# An antibody against an actinomycete carrier domain, mutation by mutation

The target is a carrier domain-containing protein from Actinomycetes, and this sequence may represent just one of its domains.

Target: MPDTQPTPLDLEDLRRTIAEVFCVDPGEVTDETRFVEDLGGDSLLALEVIVALEKKYTVRFAESDVRALTTLPRTYDVLADKLGAHG

The binder is an antibody Fv, made of heavy and light variable domains.

Starting design: VH: EVQLVESGGGLVQPGGSLRLSCAASGFNFSSRVAHWVRQAPGKGLEWVAVISFKYKITAYADSVKGRFTISADTSKNTAYLQMNSLRAEDTAVYYCARENRNKHQREGYWGQGTLVTVSS VL: DIQMTQSPSSLSASVGDRVTITCRASQDIDIMLAWYQQKPGKAPKLLIYSASSLSSGVPSRFSGSGSGTDFTLTISSLQPEDFATYYCQQYDSLTRTFGQGTKVEIK

The site spans helices and loops between target residues Glu20 and Ala52. It mixes acidic side chains, such as Glu37, Asp42 and Glu48, with hydrophobic ones, such as Val36, Leu44 and Val51.

Antibody residues are labelled heavy or light and numbered sequentially along each chain; unlabelled residues belong to the target. Each step mutates the parent, the best design so far, and is compared with it. All structures and binding effects come from a model's predictions, not from measurement.

## Step 1: tyrosine in place of heavy Asn102, leucine in place of heavy His104, serine in place of light Tyr91, tryptophan in place of light Arg96

Predicted affinity increases, and this design becomes the parent. In CDR-L3, light Ser91 keeps the tyrosine's contact with Asp42 and adds backbone hydrogen bonds with Ser43, perhaps because a smaller residue lets the loop approach. In CDR-H3, heavy Leu104 rests against Glu28, which histidine only grazed.

Light Trp96 gives up arginine's salt bridge to Asp42, and neither it nor heavy Tyr102 makes a stable contact. With four simultaneous mutations, none can take the credit alone.

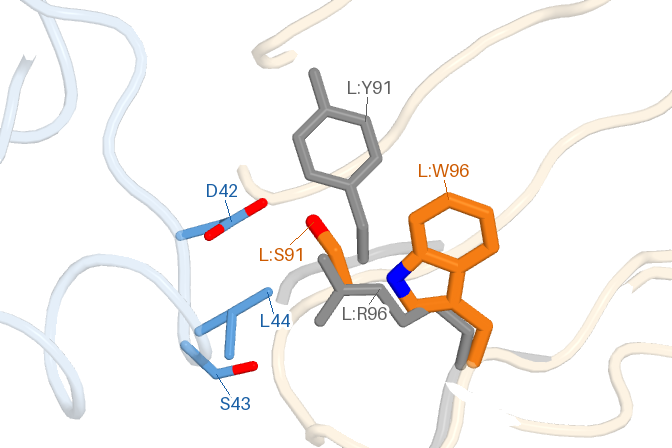
Serine in place of light Tyr91 and tryptophan in place of light Arg96 near Asp42, Ser43 and Leu44, with old side chains gray, new ones orange and target residues blue. Throughout, dashed lines are the polar contacts of just the one model drawn; only those that persist from model to model count as bonds in the text.

## Step 2: asparagine in place of heavy Arg32, tyrosine in place of heavy Lys54, phenylalanine in place of heavy Arg101, asparagine in place of light Ser91

Predicted affinity decreases sharply, and no reliable pose emerges. In the parent, heavy Arg32 touches Cys23, heavy Lys54 pairs with Glu20, and heavy Arg101 hydrogen-bonds to the backbone of Leu39 and Gly40. Removing three positive charges facing an acidic surface is plausibly costly, though altering light Ser91 beside Ser43 may contribute.

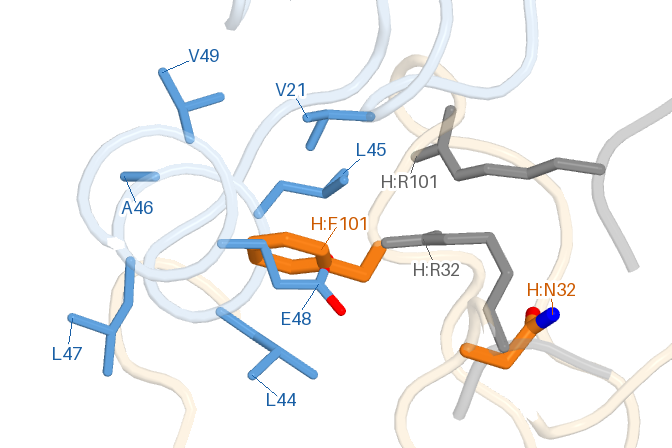
Phenylalanine in place of heavy Arg101 and asparagine in place of heavy Arg32, overlaid on the parent's pose near Val21 and Leu44 through Val49.

## Step 3: aspartate in place of heavy Ser52, phenylalanine in place of heavy Tyr55, glycine in place of light Ser93 and of light Leu94

Predicted affinity decreases steeply, leaving the binding position uncertain. Heavy Ser52, in CDR-H2, hydrogen-bonds to Glu48 in the parent, so aspartate would set one negative charge against another. The glycines may also loosen the loop holding Ser43, and they remove the leucine that covers Leu44 and Leu47.

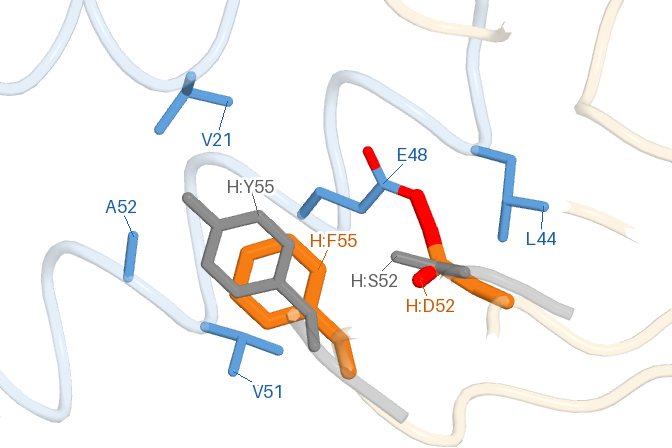
Phenylalanine in place of heavy Tyr55 and aspartate in place of heavy Ser52, near Leu44, Glu48 and Val51.

## Step 4: leucine in place of heavy Ser52, lysine in place of light Ile31, glycine in place of light Ser91, lysine in place of light Ser93

The result is a large decrease in predicted affinity, without a dependable pose. Leucine cannot supply the hydroxyl that meets Glu48. The other mutations alter residues touching Val36, Glu37 and Ser43, so the cause cannot be isolated.

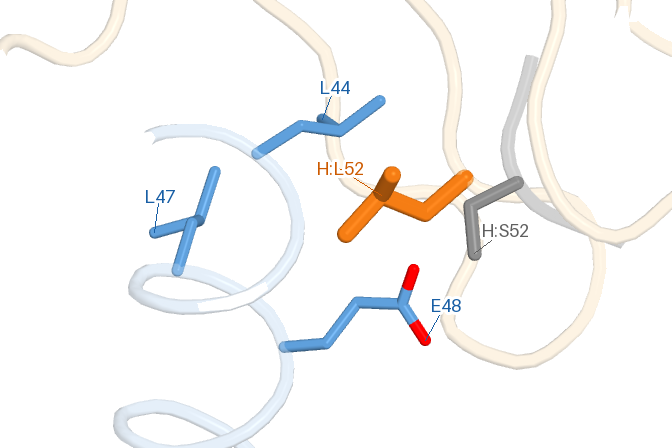
Leucine in place of heavy Ser52, near Leu44, Leu47 and Glu48.

## Step 5: leucine in place of heavy Ile57, methionine in place of light Ile31, tyrosine in place of light Met32 and of light Asp92

Predicted affinity decreases. Heavy Leu57 retains Leu44, Leu47 and Glu48 but loses isoleucine's contact with Val51. Light Met31 keeps the old contacts, and light Tyr32 adds Gly41. Light Tyr92 gains a backbone hydrogen bond to Ser43, while light Ser93 and Leu94 lose theirs. Several contacts are traded at once, with no clear culprit.

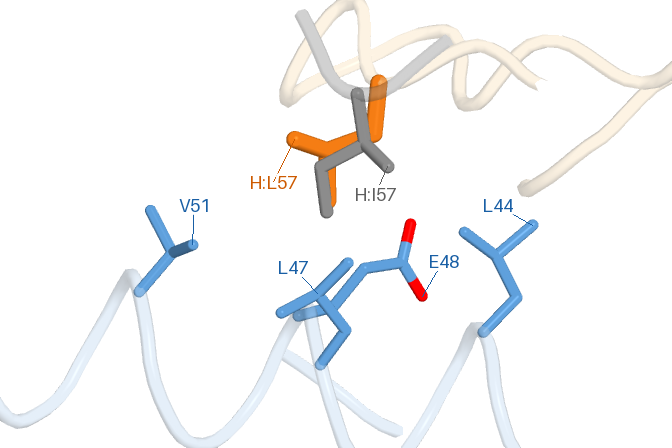
Leucine in place of heavy Ile57, near Leu44, Leu47, Glu48 and Val51.

## Step 6: proline in place of heavy Tyr55

This single mutation greatly decreases predicted affinity. Tyrosine lies across Glu48, Val51 and Ala52, whereas proline reaches only the first two. One lost contact seems too little to explain the drop; proline probably also covers less of the helix and constrains CDR-H2.

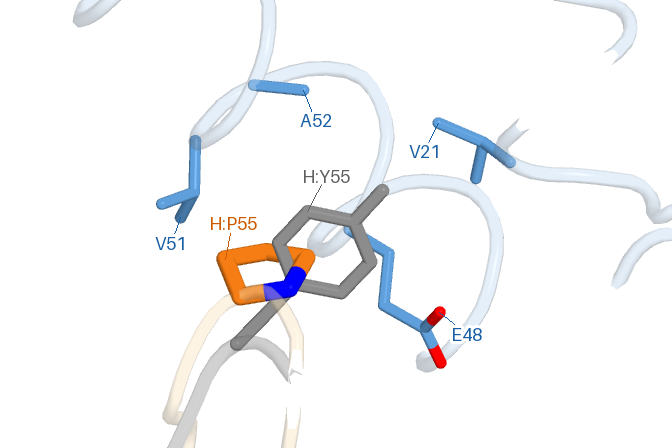
Proline in place of heavy Tyr55, near Val21, Glu48, Val51 and Ala52.

## Step 7: threonine in place of light Ser93

Predicted affinity is essentially unchanged, and the parent stays. The hydrogen bond to Ser43 comes from the backbone and survives, which may explain why an extra methyl group matters little.

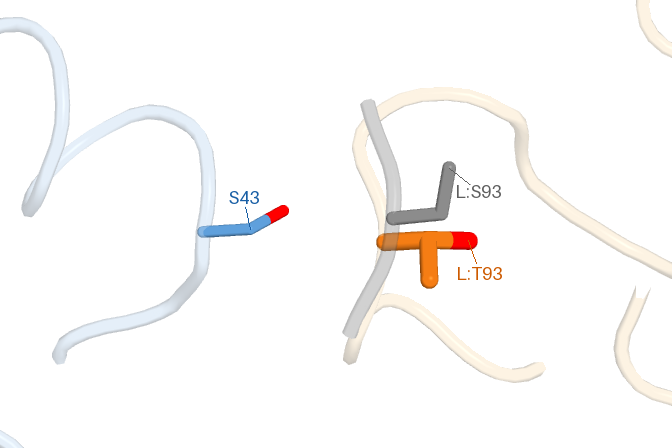
Threonine in place of light Ser93, beside Ser43.

## Step 8: glycine in place of heavy Ser52

Here predicted affinity decreases. Glycine loses the hydrogen bond and packing with Glu48 and only brushes Leu44. The pose shifts: heavy Arg32 finds Asp42, but light Ile31 and Met32 leave Val36. This isolated mutation suggests that the serine helps hold the antibody in position.

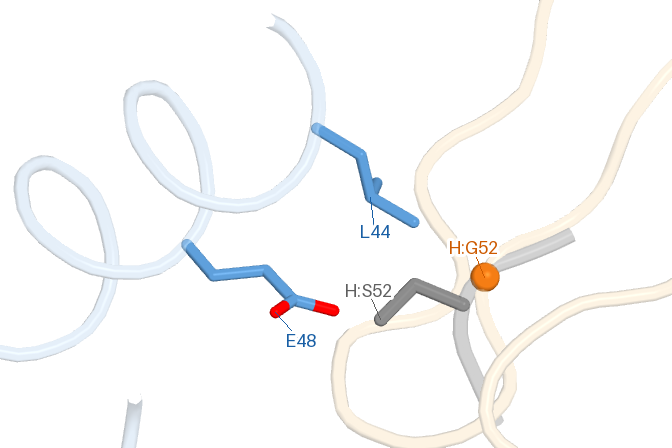
Glycine in place of heavy Ser52, near Leu44 and Glu48.

## Step 9: isoleucine in place of heavy Ser52, phenylalanine in place of heavy Tyr55, glutamine in place of heavy Leu104, arginine in place of light Ile31

Predicted affinity decreases markedly, and the model settles on no clear pose. Losing the hydroxyl beside Glu48 is again a suspect, but the residues packing against Val51, Glu28 and Val36 change too.

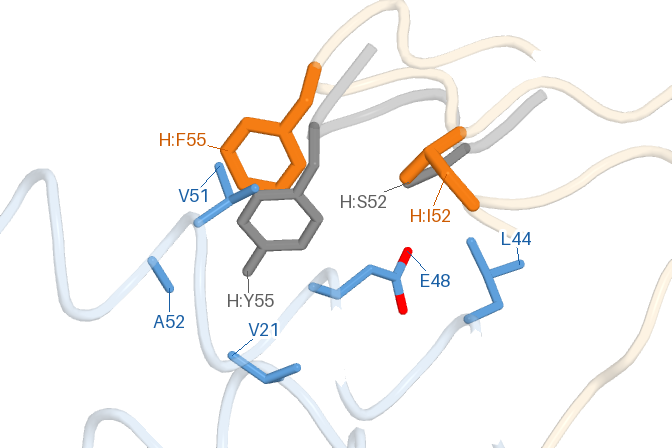
Phenylalanine in place of heavy Tyr55 and isoleucine in place of heavy Ser52, overlaid on the parent's pose near Leu44, Glu48 and Val51.

## Step 10: proline in place of heavy Ser52, lysine in place of heavy Tyr55, asparagine in place of heavy Leu104, phenylalanine in place of light Leu94

A large decrease in predicted affinity follows, with no trustworthy pose. Heavy Ser52 and Tyr55 both meet Glu48 in the parent, and replacing them together may disrupt the hold on that helix. The contribution of the two leucine replacements cannot be separated.

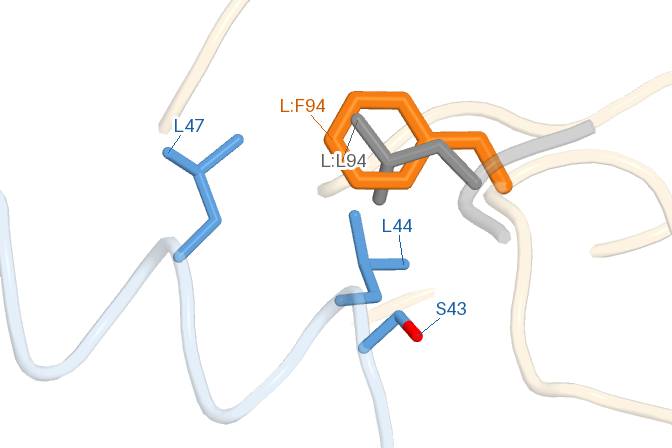
Phenylalanine in place of light Leu94, near Ser43, Leu44 and Leu47.

## Step 11: proline in place of light Ser93

Predicted affinity decreases. Proline barely reaches Ser43, and light Ser91 and Leu94 each lose a hydrogen bond to it, although light Asp92 gains one. Unlike threonine, proline lacks a backbone NH and restricts the loop's shape, which probably disturbs its neighbours.

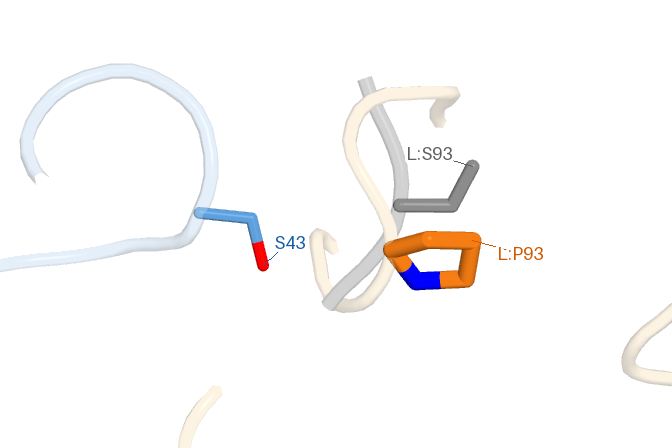
Proline in place of light Ser93, beside Ser43.

## Step 12: glutamine in place of heavy Lys103

Predicted affinity holds about level, so the parent is kept. Lysine only skims Cys23 and Val24, and glutamine does likewise while also brushing Asp25. This particular charge seems to contribute little in this parent.

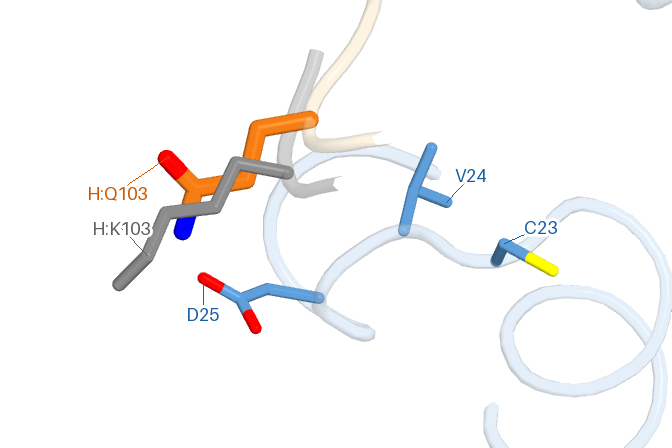
Glutamine in place of heavy Lys103, near Cys23, Val24 and Asp25.

## Step 13: isoleucine in place of light Leu94

Little changes in predicted affinity, and the mutation is not kept. Isoleucine packs against Ser43 and Leu44 but no longer Leu47. Light positions 91, 93 and 94 each lose a hydrogen bond to Ser43, while light Asp92 gains one. The contacts alone do not explain why this costs so little.

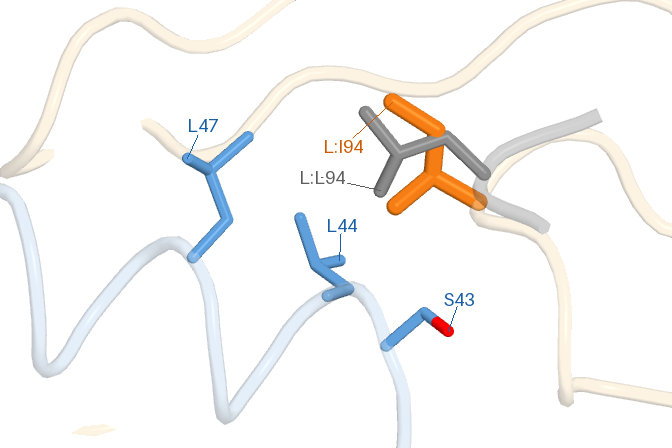
Isoleucine in place of light Leu94, near Ser43, Leu44 and Leu47.

## Step 14: isoleucine in place of light Asp30

Predicted affinity increases, making this the new parent. The CDR-L1 aspartate has no stable contact, whereas isoleucine packs against Val36 and Glu37. The gain plausibly combines hydrophobic contact with removal of a negative charge, which lies near Glu37 in the starting design. Elsewhere, heavy Arg32 gains a hydrogen bond to the Val21 backbone, and heavy Arg106 loses one to Gly40.

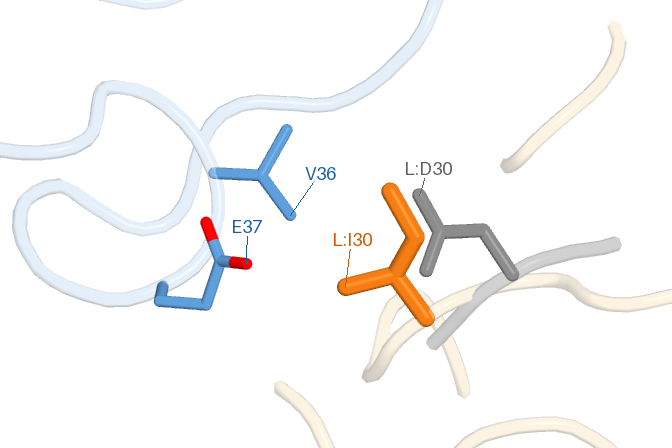
Isoleucine in place of light Asp30, near Val36 and Glu37.

## Step 15: asparagine in place of light Met32

The swap decreases predicted affinity. Methionine spans Val36 and Asp42, but the shorter, polar asparagine touches only Asp42. Lost hydrophobic contact with Val36 is the likely reason.

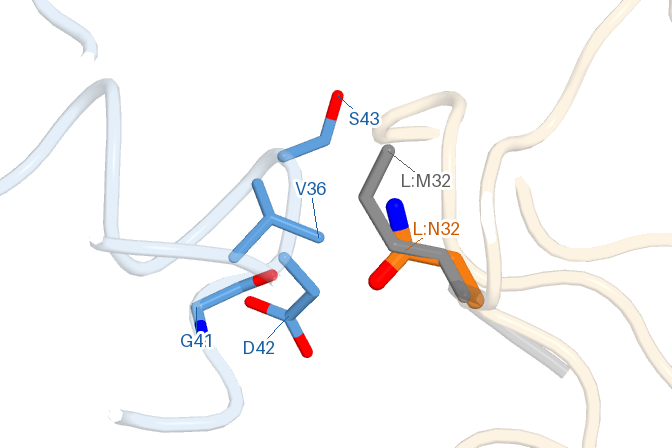
Asparagine in place of light Met32, near Val36, Gly41, Asp42 and Ser43.

## Step 16: phenylalanine in place of light Leu94

Predicted affinity decreases. Phenylalanine still touches Leu44 but loses both packing and the backbone hydrogen bond with Ser43. Since isoleucine is tolerated and stays against Ser43, the aromatic ring may simply fit less well.

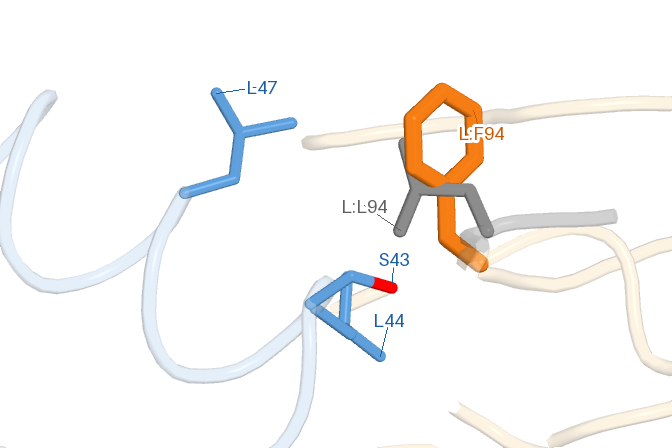
Phenylalanine in place of light Leu94, near Ser43, Leu44 and Leu47.

## The resulting design

The best design comes from step 14 and carries heavy Tyr102 and Leu104 with light Ile30, Ser91 and Trp96. Its predicted affinity exceeds the starting design's, and its modelled interface is moderately confident.

Final design: VH: EVQLVESGGGLVQPGGSLRLSCAASGFNFSSRVAHWVRQAPGKGLEWVAVISFKYKITAYADSVKGRFTISADTSKNTAYLQMNSLRAEDTAVYYCARENRYKLQREGYWGQGTLVTVSS VL: DIQMTQSPSSLSASVGDRVTITCRASQDIIIMLAWYQQKPGKAPKLLIYSASSLSSGVPSRFSGSGSGTDFTLTISSLQPEDFATYYCQQSDSLTWTFGQGTKVEIK

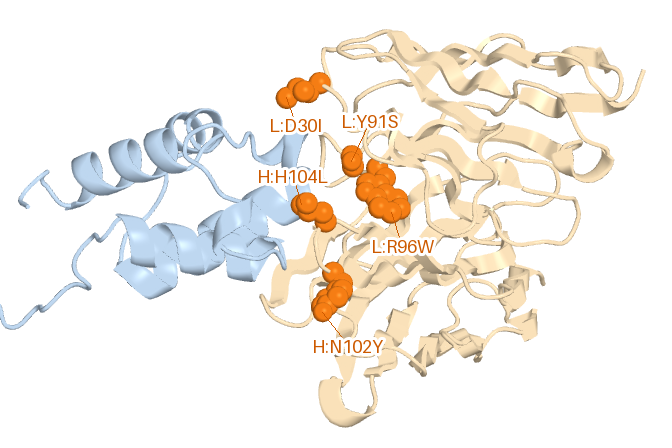
The final complex, with the target pale blue, the binder pale orange and side chains that differ from the start as orange spheres.

## What this target wants from a binder

Along the helix from Leu44 to Val51, the predictions favor a small hydrogen-bonding side chain facing Glu48, heavy Ser52, flanked by the broad ring of heavy Tyr55 and hydrophobic heavy Ile57. Every variant replacing that serine fares worse, though only glycine is tested alone.

At Ser43, they favor a CDR-L3 that offers backbone hydrogen bonds, with serine or threonine at light 93 and leucine or isoleucine at light 94. Around Val36, they favor hydrophobic side chains: light Ile30, Ile31 and Met32.

Heavy Arg32, Lys54 and Arg101 supply salt bridges or hydrogen bonds to the acidic surface, while heavy Leu104 covers Val24, Glu28 and Leu39. None of these, nor heavy Ile57 or light Ile31 and Ser91, is tested individually.

The predictions argue against proline at heavy 55 or light 93, phenylalanine at light 94, a short polar residue at light 32, and aspartate at light 30, near Glu37.